The target is large ribosomal subunit protein eL31.

Target sequence: MAPAKKGGEKKKGRSAINEVVTREYTINIHKRIHGVGFKKRAPRALKEIRKFAMKEMGTPDVRIDTRLNKAVWAKGIRNVPYRIRVRLSRKRNEDEDSPNKLYTLVTYVPVTTFKGLQTVNVDEN

Starting nanobody, numbered sequentially along the chain: QVQLVESGGGLVQPGGSLRLSCAASGFTFSKGMFSWVRQAPGEGFEWVSSILEYGSTADGDSAKGRFTTSRDDAKNTLYLQMSNLQPEDTGVYYCATVVFYGADDDYDSWGQGTQVTVSS

Predicted structure:
């Protein structure tokens, strides 16, 4: 028997959605690293991706997935991607000792074109 | 005061193994994301591998299946275990870090490098 008296009938999906959200974004990396020296472009791109995620998701705890890290470094220090499609997932932090209850995981979304891509919410699947 | 000092390079025969170390100081090691980068004579830099601040690793194509990156946070040391080395692996190996304290306090650094020579 669910204690469904408010939120009305538990609104189970709604309660889960209030704190956990997933959205896809296209980040213009080139714009964010303009003028940055050759050796520092990949490091700066990673710093800018984390800054973007902190701003969009409101969490100071941001974790970059290994595939995203590879996508940034794979062309080496010279050829950081101009744009990158990412998925930002705000999740509950299982570490009860952490001062942050939520964190954002940033994952890589491989795409063949950026035309027509917009920021979208991604529902649970 | 941030320092990264690579060591463990040397001359090795094809098929041999080396373990490189990168001793880090002057920052909170656990907040660092680290990468190994190499430069062959007369060439540009090539990314070898990264290890993220929470321990997950990403490998470049040249490292896949042959090199293992690890970190020892208690010793503030990054490692690159290299096996089955070939002449094409010859070069100077650098460790590099990006440290995430907060947007305006983030910084990056590179070491001076250690020479690896693979010769028959």
């Amino acid at each position: 028997m669910a204690p469904a008296k408010k939120g009305g009938e538990k609104k189970k999906g709604r309660s889960a959605i209030n704190e956990v959200v997933t959205r896809e974004y296209t980040i213009n990396i080139h714009k964010r690293i303009h003028g940055v020296g050759f050796k520092k472009r990949a490091p700066r791109a990673l710093k800018e991706i984390r800054k973007f995620a902190m701003k969009e998701m409101g969490t100071p705890d941001v974790r970059i997935d290994t595939r995203l890290n590879k996508a940034v470094w794979a062309k080496g220090i010279r050829n950081v991607p101009y744009r990158i499609r990412v998925r930002l997932s705000r999740k509950r932090n299982e570490d009860e000792d952490s001062p942050n209850k939520l964190y954002t995981l940033v994952t890589y979304v491989p795409v063949t074109t950026f035309k027509g891509l917009q920021t979208v919410n991604v529902d649970e699947n | 005061q941030v320092q990264l000092v690579e060591s463990g390079g040397g001359l090795v025969q094809p098929g041999g193994s080396l373990r490189l170390s990168c001793a880090a100081s002057g920052f909170t090691f656990s907040k660092g994301m680290f990468s190994w980068v190499r430069q062959a004579p007369g060439e540009g830099f090539e990314w070898v591998s990264s290890i993220l601040e929470y321990g997950s690793t990403a490998d470049g194509d040249s490292a896949k299946g042959r090199f293992t990156t690890s970190r020892d946070d208690a010793k503030n040391t990054l490692y690159l275990q290299m096996s089955n080395l070939q002449p094409e692996d010859t070069g100077v190996y650098y460790c590099a870090t990006v440290v995430f304290y907060g947007a305006d306090d983030d910084y990056d650094s590179w070491g001076q490098g250690t020479q690896v020579t693979v010769s028959s």

All structures and outcomes here are computed predictions, and none has been tested experimentally.

## Round 1: Y107N

The binder's CDR3 takes the mutation Y107N, and the predicted effect is positive. Y107 only grazes target K47, and N107 is just as marginal beside target K40. The whole pose shifts, though. Binder V98 gains packing against target L46, binder K64 comes near the like-charged target K70, and binder V37 and D106 lose their contacts with target I77 and K47, respectively. The benefit probably comes from how the nanobody settles, since the asparagine itself does little. This design becomes the running best.

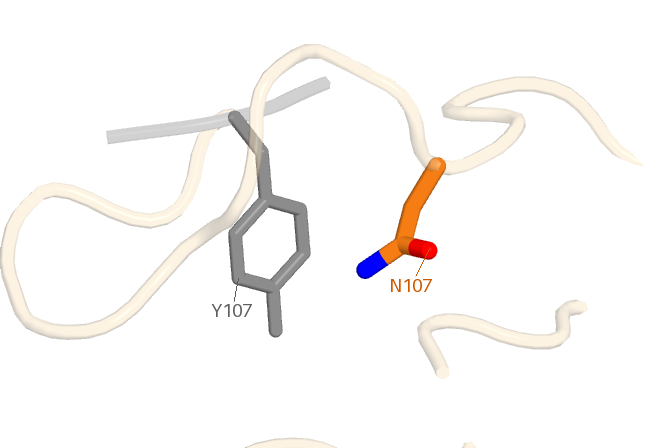
Y107N with the old binder laid onto the new pose, the old side chain gray and the new one orange; target residues, blue in close-ups, are too distant to appear here. Throughout, dashed lines are the polar contacts of just the one model drawn; some don't hold up in repeat predictions, and the text doesn't count them.

## Round 2: L52I

L52I, in CDR2, has a negative predicted effect. Leucine rests against target T66 and N69, whereas isoleucine keeps only T66, and binder A58 loses its own contact with T66. The two side chains are the same size, but isoleucine branches closer to the backbone, which seems to suit this surface less well. L52 stays.

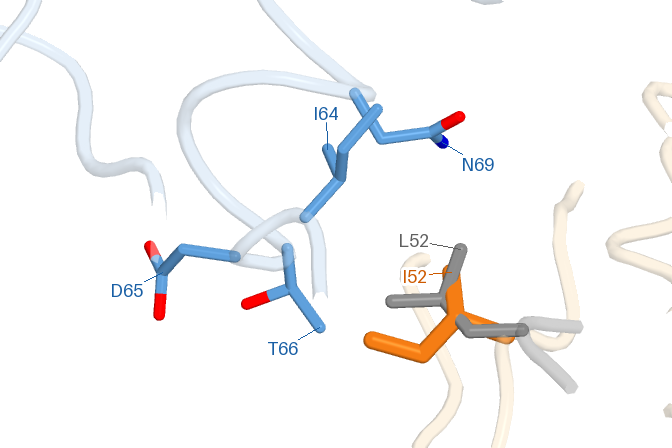
L52I beside target I64, D65, T66 and N69.

## Round 3: S35L

With S35L in CDR1, the predicted effect is strongly negative. S35 lies against target W73 and hydrogen bonds to it. The leucine variant cannot be placed on the target with confidence, so there are no new contacts to interpret. A plausible reading is that leucine removes the hydrogen bond while adding bulk where a small residue fits well. The mutation is dropped.

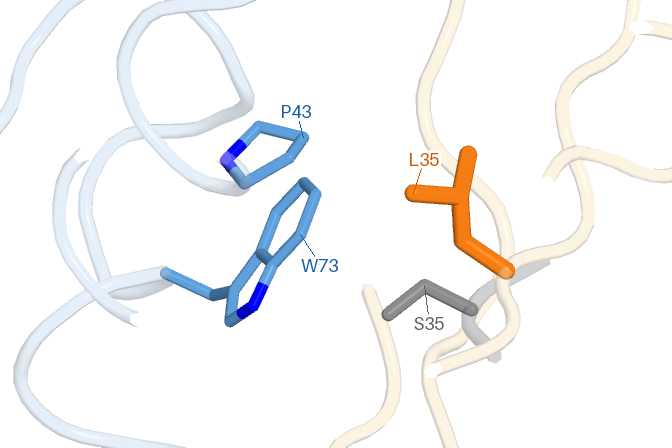
S35L with target P43 and W73.

## Round 4: S50V

The predicted effect of S50V, in CDR2, is negative by a wide margin. The binder's S50 hydrogen bonds to target N69, and with valine no reliable binding pose emerges. Valine has no hydroxyl to offer the asparagine's amide and is also wider than serine, so either lost polarity or crowding could be responsible. The running best keeps S50.

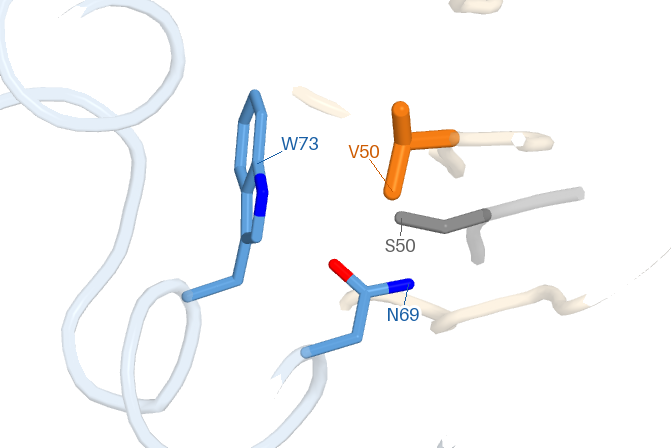
S50V near target N69 and W73.

## Round 5: M33S + S35W + Y101F

M33S + S35W + Y101F changes CDR1 and CDR3 together, with a negative predicted effect. Binder position 33 trades packing against target I64 for a hydrogen bond to target R50. W35 touches target P43 and W73 but lacks the serine's hydrogen bond, and F101 has no lasting contact where tyrosine brushed target R50 and P60.

Elsewhere, binder L52 swaps target T66 for I64, while binder W47 and V98 lose target A74 and L46, respectively. The bulky tryptophan may be disturbing the fit, but the loss cannot be assigned to any one mutation. None is kept.

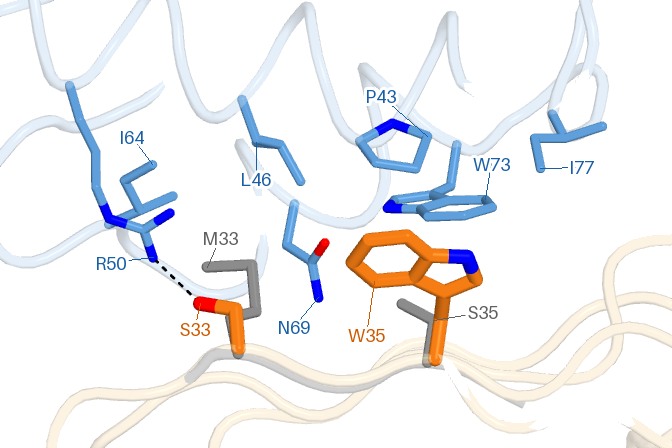
S35W and M33S among target P43, R50, I64, W73 and their neighbours.

## Round 6: Y101D

Y101D, in CDR3, is neutral in its predicted effect. The tyrosine only skims target R50 and P60, and aspartate finds no consistent partner, which suggests the ring contributes little. Binder D108 picks up packing with target P43 and a salt bridge to target K47, but these bring no net improvement. The running best is unchanged.

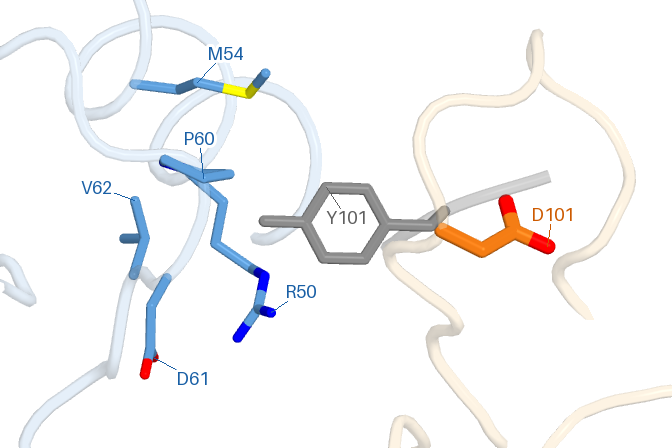
Y101D with target R50, M54, P60, D61 and V62.

## Round 7: D59E

Lengthening a CDR2 acid with D59E makes no appreciable difference to the prediction. Both side chains sit at the limit of contact with target K70. An acid near a lysine can form a salt bridge, but the extra methylene does not produce one here. D59 is retained.

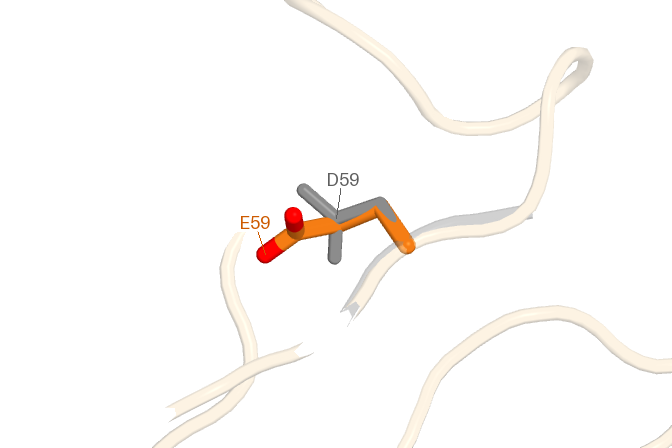
D59E, with no target residue near enough to be shown.

## Round 8: A103D

For A103D in CDR3, the predicted effect is neutral. Alanine has a glancing contact with target K47, and aspartate makes no stable contact despite its complementary charge. Binder K64 moves away from target K70, while binder V98 loses its packing with target L46. These changes may offset each other or simply be minor. The running best keeps A103.

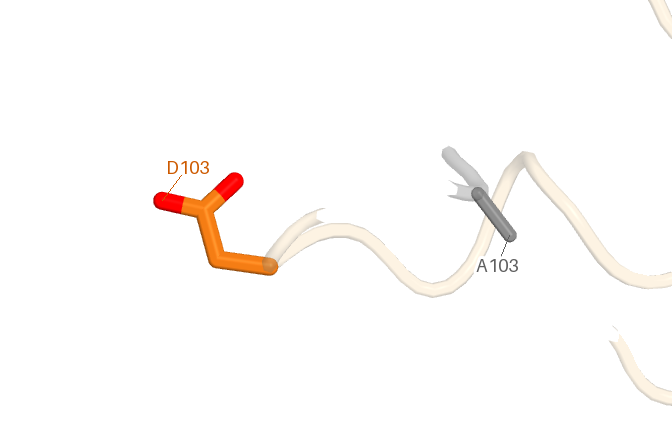
A103D with the old binder laid onto the new pose and no target residue within drawing range.

## Round 9: Y101A

Y101A removes the aromatic ring from this CDR3 position and leaves the prediction essentially level. The faint contacts with target R50 and P60 disappear, and binder D108 again engages target P43 and K47. Binder M33 loses target I64, and binder K64 is no longer close to target K70. Since both alanine and aspartate are tolerated, position 101 appears peripheral. The mutation is not carried forward.

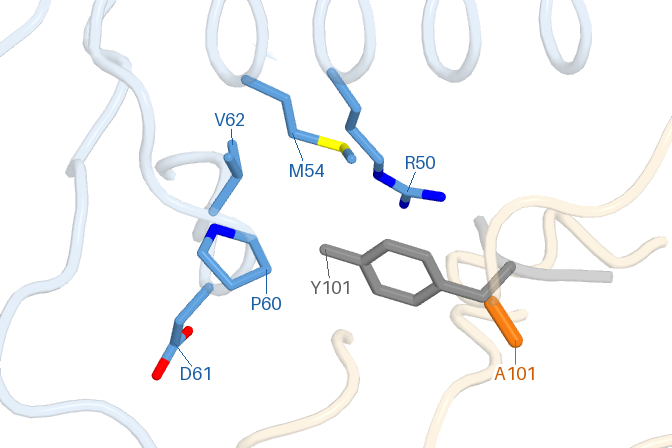
Y101A alongside target R50, M54, P60, D61 and V62.

## Round 10: M33H + Y54R + D108E

M33H + Y54R + D108E puts a mutation in each CDR, and the predicted effect is positive. Where M33 leaned on target I64, H33 sits against target L46 and N69 and hydrogen bonds to R50 and N69. Histidine offers a flat ring with polar nitrogens, a reasonable match for this mixed patch. D108 hardly reached target K40, but the longer E108 lies along target P43 and R44 and forms salt bridges with R44 and K47.

Binder R54 looks less favorable: it keeps the tyrosine's packing against target R63, but loses a hydrogen bond to target D61 and brings like charges together. Binder F100 also gains contact with target K51 and M54. This round cannot separate the contributions, and all three mutations enter the running best.

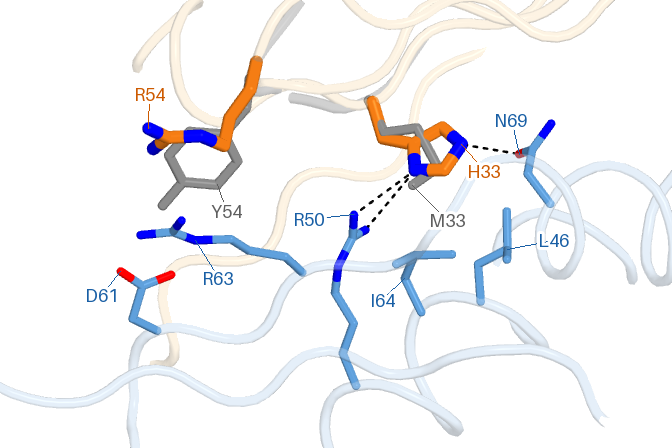
M33H and Y54R with target L46, R50, D61, R63, I64 and N69.

## Round 11: S35Y

S35Y, in CDR1, has a large negative predicted effect. Tyrosine contacts target W73 and reaches I77, but the serine's hydrogen bond to W73 is gone. Binder H33 also loses both its hydrogen bond and its packing with target N69, and binder W47 loses target A74. New contacts, including a hydrogen bond from binder S56 to target T66, do not compensate.

Together with the leucine and tryptophan variants, this suggests that position 35 needs a small polar side chain that lets its neighbours seat properly. S35 stays.

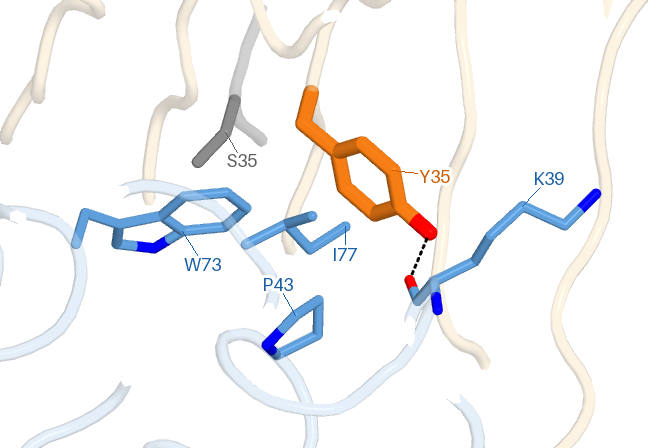
S35Y amid target K39, P43, W73 and I77.

## Round 12: F100Y

Adding a hydroxyl in CDR3 with F100Y has a neutral predicted effect. Phenylalanine lies against target R50, K51, M54 and V62, while tyrosine settles against K47 and R50. Binder N107 gains a hydrogen bond to target K47, and binder L52 loses contact with target D65. Either ring can rest on the aliphatic stems of these basic residues, which may explain the even trade. F100 remains.

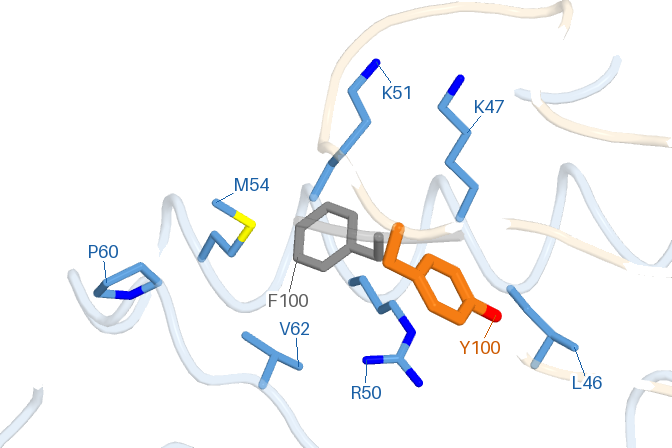
F100Y with target residues including K47, R50, K51, M54 and V62.

## Round 13: D104E

The prediction is about the same after D104E, in CDR3. Aspartate and glutamate both just brush target K47, and no other contacts change. The longer acid gains no salt bridge from this part of the loop, and the running best keeps D104.

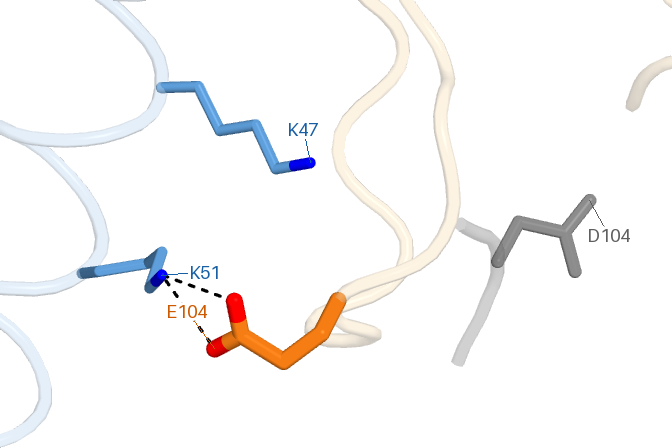
D104E near target K47 and K51, with the old binder laid onto the new pose.

## Round 14: D104T

D104T removes the charge at the same position, and the predicted effect is neutral. Threonine gives up the faint contact with target K47, while binder F100 gains packing against that lysine. The acid at 104 therefore seems dispensable, even beside a basic surface. The mutation is not adopted.

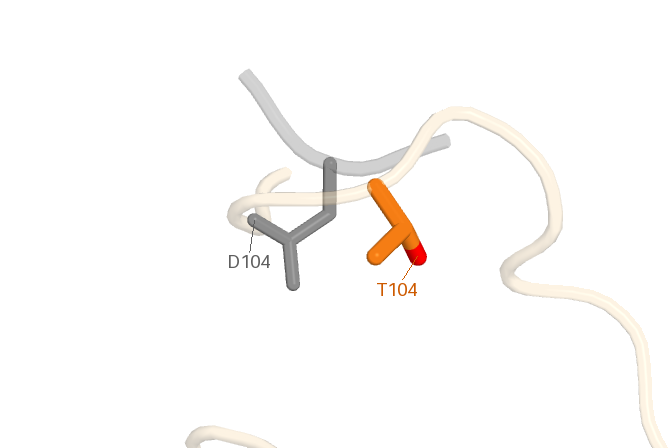
D104T with the old binder laid onto the new pose and no target residue close enough to show.

## Round 15: N107S

A positive predicted effect follows from N107S, in CDR3. Both residues make only marginal contact with target K47, so direct contacts do not explain the gain. Elsewhere, binder H33 adds packing against target R50 and binder D106 against target K47, while binder L52 loses target D65. Each step from tyrosine to asparagine to serine has helped, so a smaller residue may let the loop sit better. S107 joins the running best.

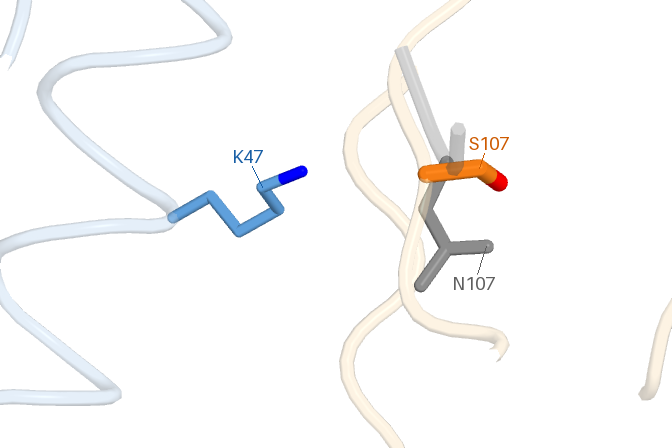
N107S next to target K47.

## Round 16: E108D

E108D restores the original CDR3 residue, and the predicted effect is strongly negative. Glutamate lies against target K40, P43 and R44 and forms salt bridges with R44 and K47. Aspartate keeps only the K47 bridge. Binder H33 also loses its packing with target R50, although binder W110 gains target I77.

The charge is unchanged, so reach is the likely explanation. This reversal isolates position 108 and suggests that D108E contributed to the gain in round 10. E108 is kept.

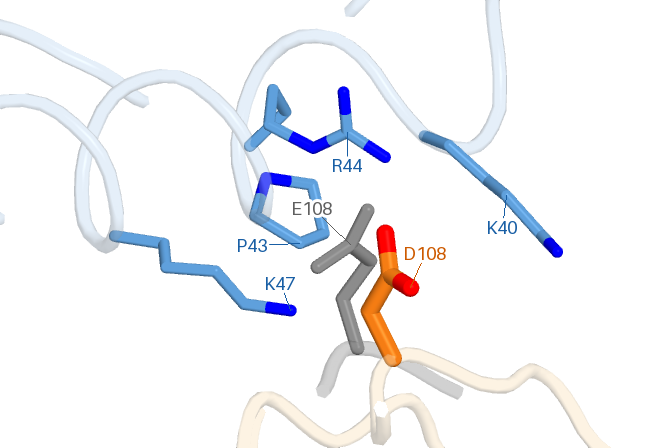
E108D with target K40, P43, R44 and K47.

## What the predictions favor for eL31

The overall best design comes from round 15 and carries M33H + Y54R + Y107S + D108E relative to the start. It is predicted to be far better than the starting nanobody, and its interface is modelled with confidence.

Final sequence: QVQLVESGGGLVQPGGSLRLSCAASGFTFSKGHFSWVRQAPGEGFEWVSSILERGSTADGDSAKGRFTTSRDDAKNTLYLQMSNLQPEDTGVYYCATVVFYGADDDSESWGQGTQVTVSS

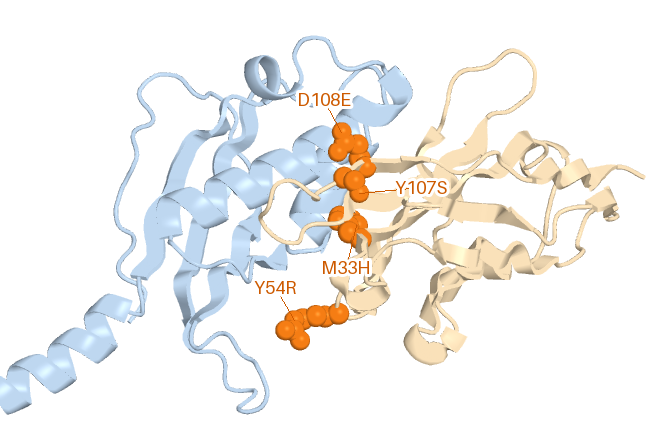
The whole final complex, with the target pale blue, the binder pale orange and side chains that differ from the start as orange spheres.

Around target N69 and W73, the predictions favor small hydrogen-bonding residues, namely serines at binder positions 35 and 50. Hydrophobic framework residues complete this part of the interface, with binder V37 and W47 against target W73, and F45 and W110 against target K39. Leucine is preferred to isoleucine at binder position 52, where it covers target I64, T66 and N69.

The target's basic helix favors an acid with enough reach: glutamate at binder position 108 pairs with target R44 and K47. Further along, binder E53 pairs with target R50, and either phenylalanine or tyrosine serves at position 100. Binder H33 links target R50 and N69, although neither it nor binder R54 was tested alone. A small residue is favored at binder position 107, probably for indirect reasons.

The changes to avoid, according to the predictions, are bulk at binder position 35, valine at 50 and a shorter acid at 108. Adding or lengthening acids at peripheral positions 59, 101, 103 and 104 brings no predicted gain, so negative charge appears to help only where the side chain can reach a partner.